Nanobody variants against a Flavobacteriales acyl carrier protein

Target, acyl carrier protein from Flavobacteriales: MKEKIIQIMAEVFEMPINDFPVEISQDSIENWDSLRHLNLIVELEETFNKSFNPEDIAEMTSLEKIMDFLSN

Starting nanobody, numbered sequentially along the chain: QVQLVESGGGLVQAGDSLRLSCAASGLTGDIRVMGWFRQAPGREREFVASISSSGTPIYGTDSVKGRFAISRDNAKNTMYLQMNSLKPEDTAVYYCAAIIRTLSGPLREYWGQGTQVTVSS

All structures and outcomes here were computed predictions, not experimental measurements.

The first variant combined R32->P, T56->R and L107->A and was predicted to be tolerated, leaving the baseline unchanged. In CDR1, proline gave up a salt bridge to target E46. In CDR3, alanine lost leucine's contacts with target N39, V42 and E43 but made a backbone hydrogen bond to target R36. The pose shifted, and R56 in CDR2 lay against target V42 and E46, perhaps offsetting the losses.

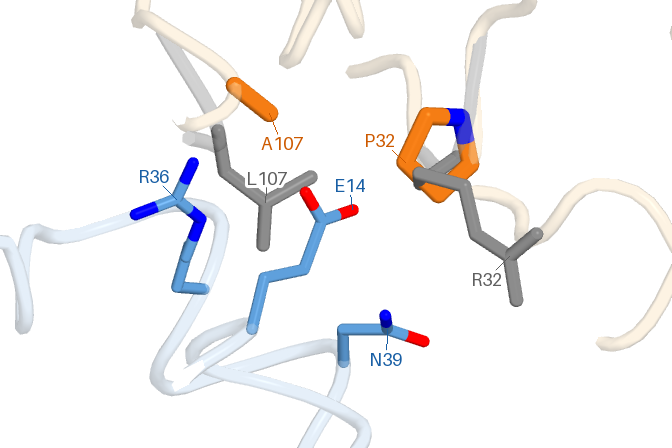
L107->A and R32->P near target E14, R36 and N39, with old side chains gray, new ones orange and target residues blue. The close-ups each come from a single predicted structure, whose polar contacts are dashed; the description keeps to bonds found in a majority of the models.

S50->R in CDR2 was predicted to be damaging. Serine had only grazed target L38, and the arginine variant could not be placed reliably. A long, charged side chain may have fitted poorly beside that leucine.

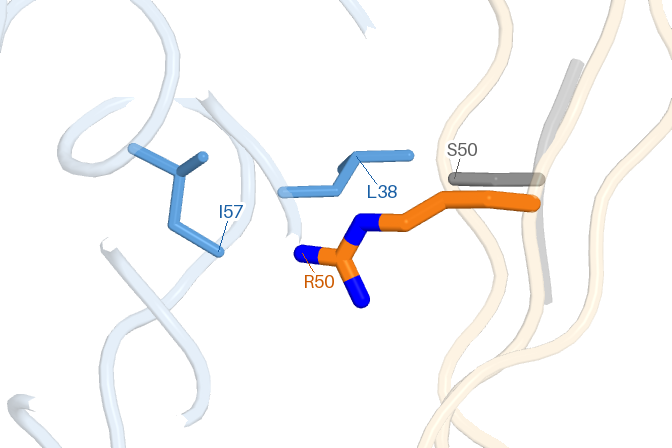
S50->R with target L38 and I57.

With L107->F, the modelled interface improved, and this variant became the baseline. Phenylalanine kept leucine's contacts with target N39 and E43, gave up V42 and reached E11 and V12. The broad ring probably covered this surface better. Binder R101 also gained a salt bridge to target E11.

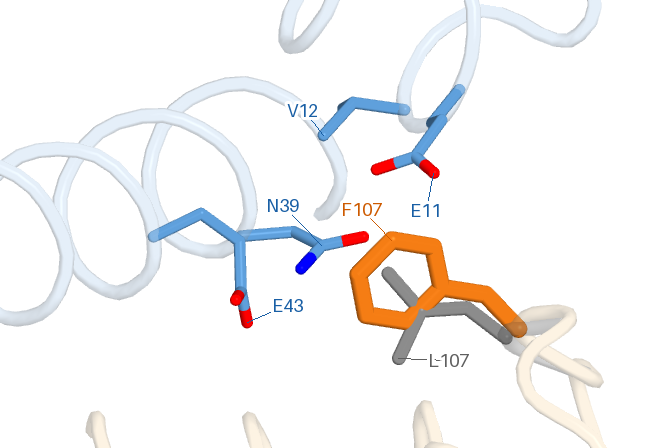
L107->F with target E11, V12, N39 and E43.

G35->W in CDR1 was expected to give a much weaker binder. Glycine had sat at the edge of target L35, and with tryptophan no dependable binding mode emerged, suggesting little room for a side chain.

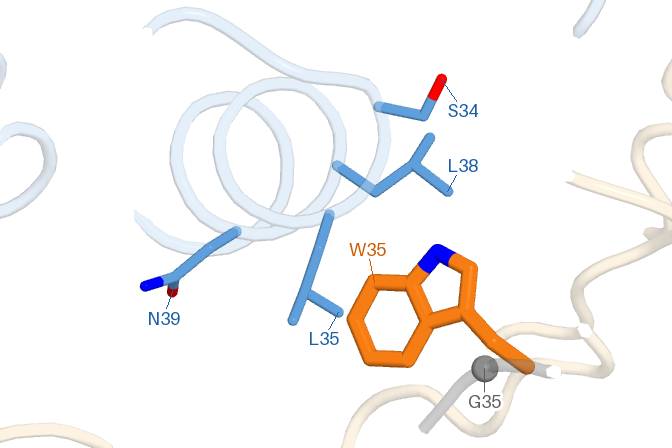
G35->W with target S34, L35, L38 and N39.

Together, G35->M, S53->F and F107->R were predicted to be severely damaging. The first two added bulk near target L35 and V42, and the third put a charge where the ring had met target E11, V12, N39 and E43. The complex had no credible arrangement, and no single edit could be blamed.

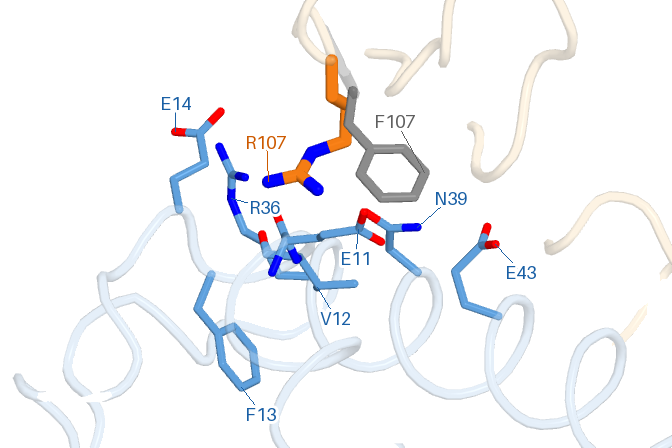
F107->R on the earlier pose, with target E11, V12, N39 and E43 among the residues drawn.

The combination of R32->W, S50->V and P57->V made little predicted difference and was not kept. Tryptophan traded salt bridges with target E43 and E46 for contacts with E11, V12 and N39 and a hydrogen bond to E43. The CDR2 valines made little or no contact. In the shifted pose, binder F107 lost target N39 and E43, while binder S52 and S54 hydrogen-bonded to target E46, so gains and losses may have cancelled.

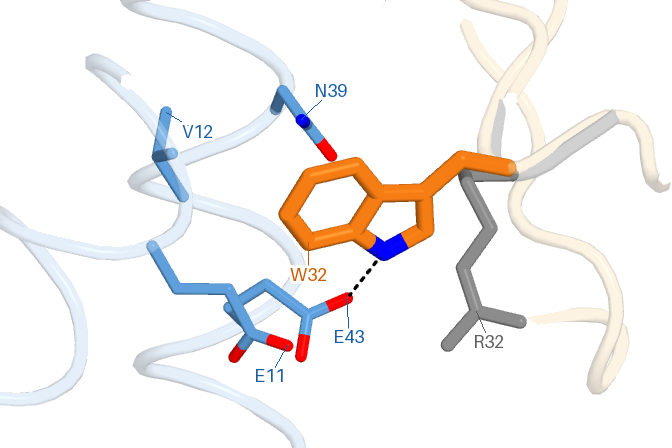
R32->W with target E11, V12, N39 and E43.

S54->R in CDR2 was predicted to be highly advantageous and joined F107 in the baseline. Serine had hardly reached target E45. Arginine formed a salt bridge with it, rested against target V42, and hydrogen-bonded to target S51 and the K50 backbone. Its length and charge appeared well suited to this acidic helix and the adjoining loop.

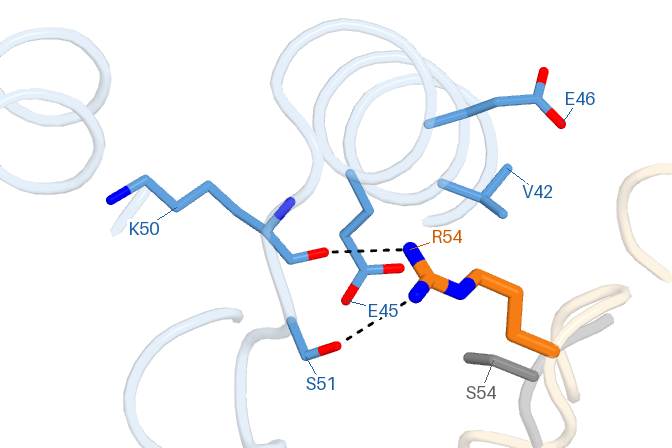
S54->R with target V42, E45, E46, K50 and S51.

The modelled interface deteriorated sharply with M34->L, G35->L and S52->R. Binder L34 made no lasting contact, while the new leucine at 35 met target L35. R52 in CDR2 lost serine's contact with target L38 but bridged to E45. The pose moved, pulling binder V33 off target L35 and L38 and breaking binder R32's bridge to target E43. Crowding at position 35 was one possible cause.

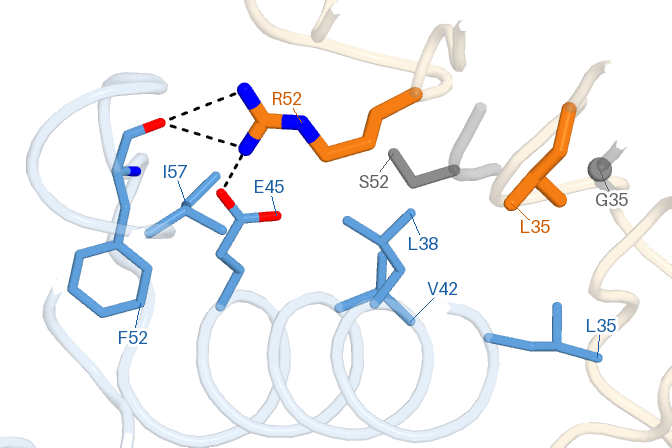
S52->R and G35->L with target L35, L38, V42, E45, F52 and I57.

F107->R alone was expected to make a far weaker binder. The ring's contacts with target E11, V12, N39 and E43 gave way to an uncertain pose. Despite the nearby glutamates, this site seemed to favor an aromatic surface over a positive charge.

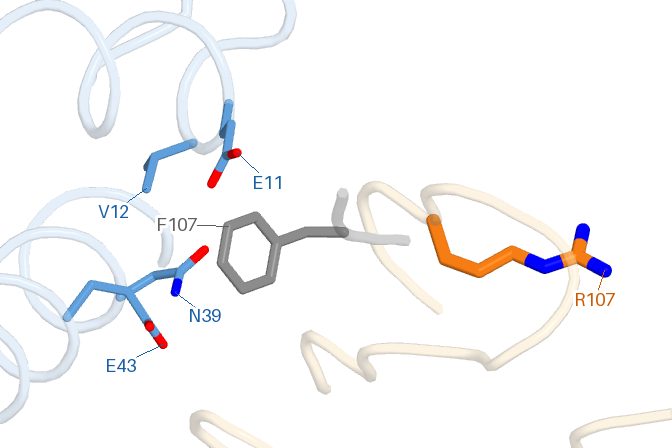
F107->R on the earlier pose, with target E11, V12, N39 and E43.

A variant carrying S52->P, T56->S and E109->K was predicted to be very damaging. In CDR2, proline lost target L38 and serine loosened the contact with target P54. In CDR3, glutamate had bridged to target R36; lysine bridged to target D33 instead but put like charges together at R36. Binder R54 also lost its close fit against target V42 and E45. Any of these could have contributed.

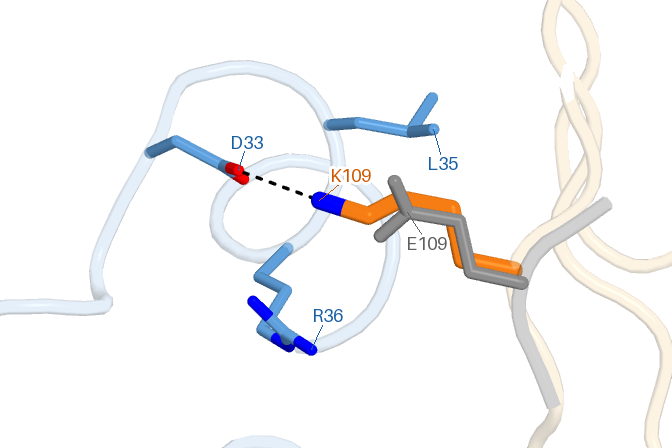
E109->K with target D33, L35 and R36.

After S53->D in CDR2, the modelled interface deteriorated greatly. Both side chains only brushed target V42, but the neighboring binder residues S52 and R54 lost their contacts with it. A negative charge near target E45 and E46 may have pushed the loop away.

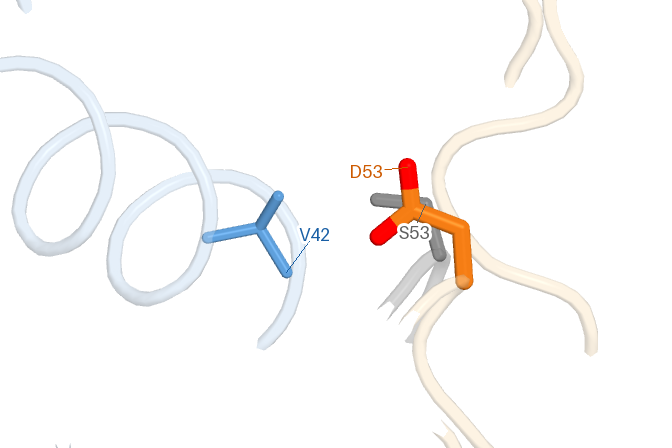
S53->D with target V42.

V33->F, S52->E and A97->L together were expected to weaken binding substantially. In CDR1, phenylalanine kept target L38 but exchanged L35 and N39 for I41, V42 and I57. Binder E52 left target L38 and V42 for P54, and L97 in CDR3 pressed against target L35. As the pose shifted, binder R32 swapped its bridges to target E43 and E46 for one to E45. The added nonpolar contacts apparently did not repay the disruption.

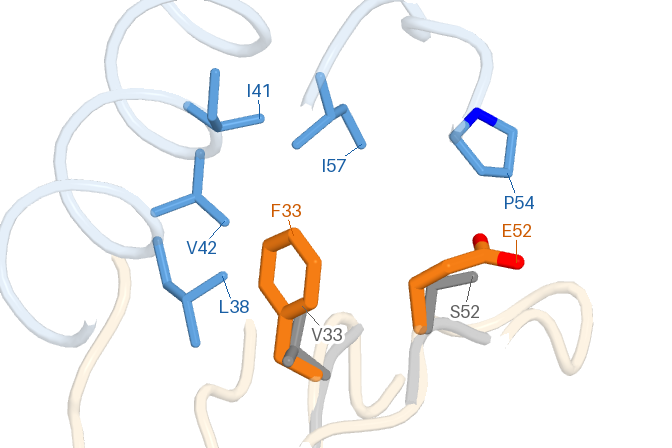
V33->F and S52->E with target L38, I41, V42, P54 and I57.

The reversion F107->L was predicted to be strongly damaging. Leucine held target E11 and V12 but lost N39 and E43, while binder R54 lost target V42 and binder I58 lost target P54. The ring thus seemed to span the site and help seat CDR2 as well.

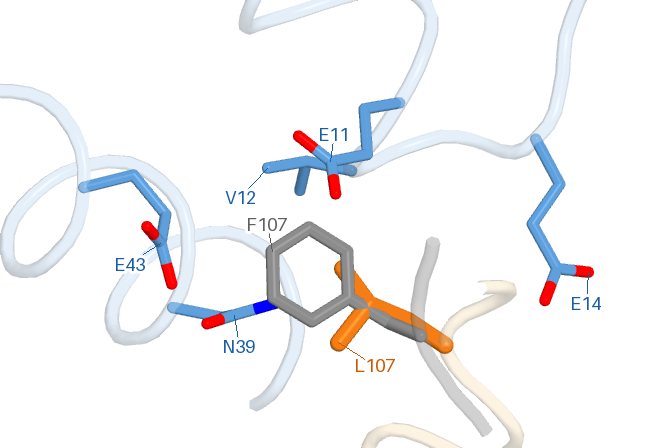
F107->L with target E11, V12, E14, N39 and E43.

I51->V, S53->Y and P106->E yielded what was expected to be a stronger binder, and all three entered the baseline. Where serine had only skimmed target V42, tyrosine lay against it and hydrogen-bonded to target E46. Position 51 in CDR2 stayed marginal to target L38, and position 106 in CDR3 had no stable contact before or after. Tyrosine was the likeliest contributor, although no variant isolated it.

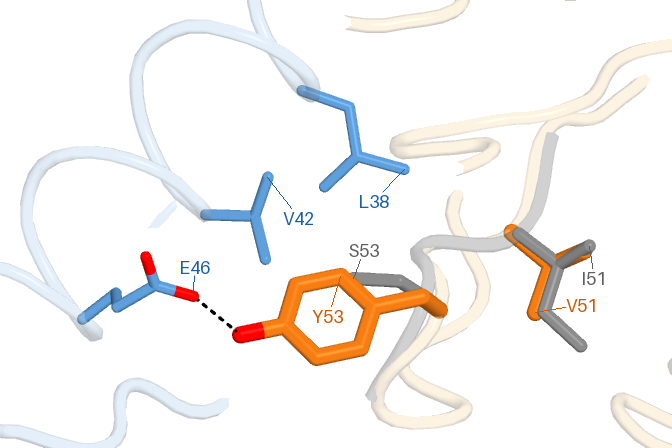
S53->Y and I51->V with target L38, V42 and E46.

V51->M was predicted to be tolerated, with no gain, so the baseline kept valine. Both side chains made only glancing contact with target L38, consistent with a minor role.

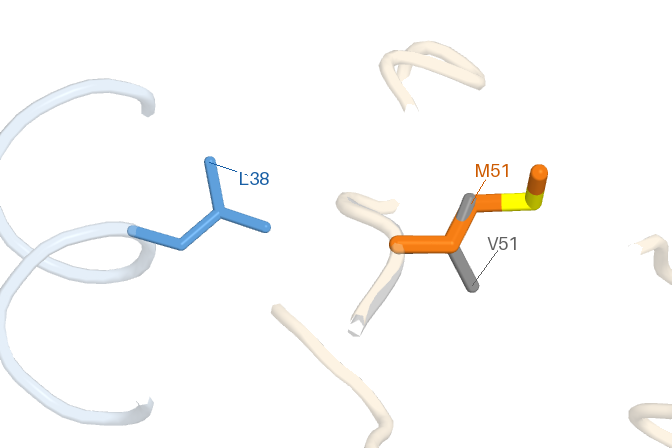
V51->M with target L38.

With R32->L, the modelled interface deteriorated markedly. Leucine could not replace the salt bridges to target E43 and E46, and binder S52 and R54 lost contact with target V42. The charge probably anchored this pose; the earlier tolerated replacements had come with other edits and shifted poses.

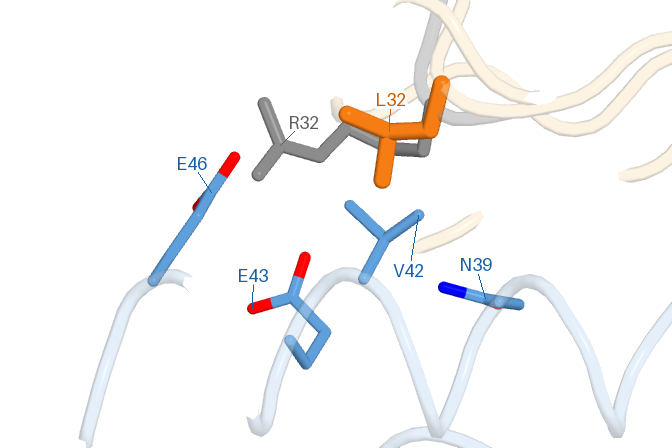
R32->L with target N39, V42, E43 and E46.

The best design carried I51->V, S53->Y, S54->R, P106->E and L107->F. It had a confidently modelled interface and was expected to be a much stronger binder than the starting nanobody.

Final sequence: QVQLVESGGGLVQAGDSLRLSCAASGLTGDIRVMGWFRQAPGREREFVASVSYRGTPIYGTDSVKGRFAISRDNAKNTMYLQMNSLKPEDTAVYYCAAIIRTLSGEFREYWGQGTQVTVSS

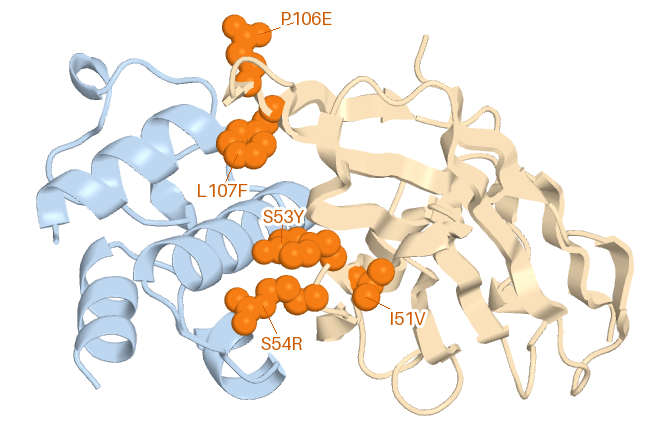
The final complex, with the target pale blue, the binder pale orange and side chains differing from the start as orange spheres.

Overall, the predictions favored arginines facing the target's acidic helix: binder R32 for E43 and E46, R101 for E43, and R54 for E45 and the adjoining loop. They favored phenylalanine at binder 107, spanning target E11, V12, N39 and E43, and probably tyrosine at 53, covering target V42 and bonding to E46. Binder V33, F37, I58 and I99 supplied nonpolar contacts around target L35 and L38, and binder E109 paired with target R36.

In the binder, the predictions argued against bulk at 35, arginine at 50, aspartate at 53, leucine at 32, and leucine or arginine at 107. Replacing S52 or reversing the charge at 109 also looked unfavorable, though only in combination with other edits.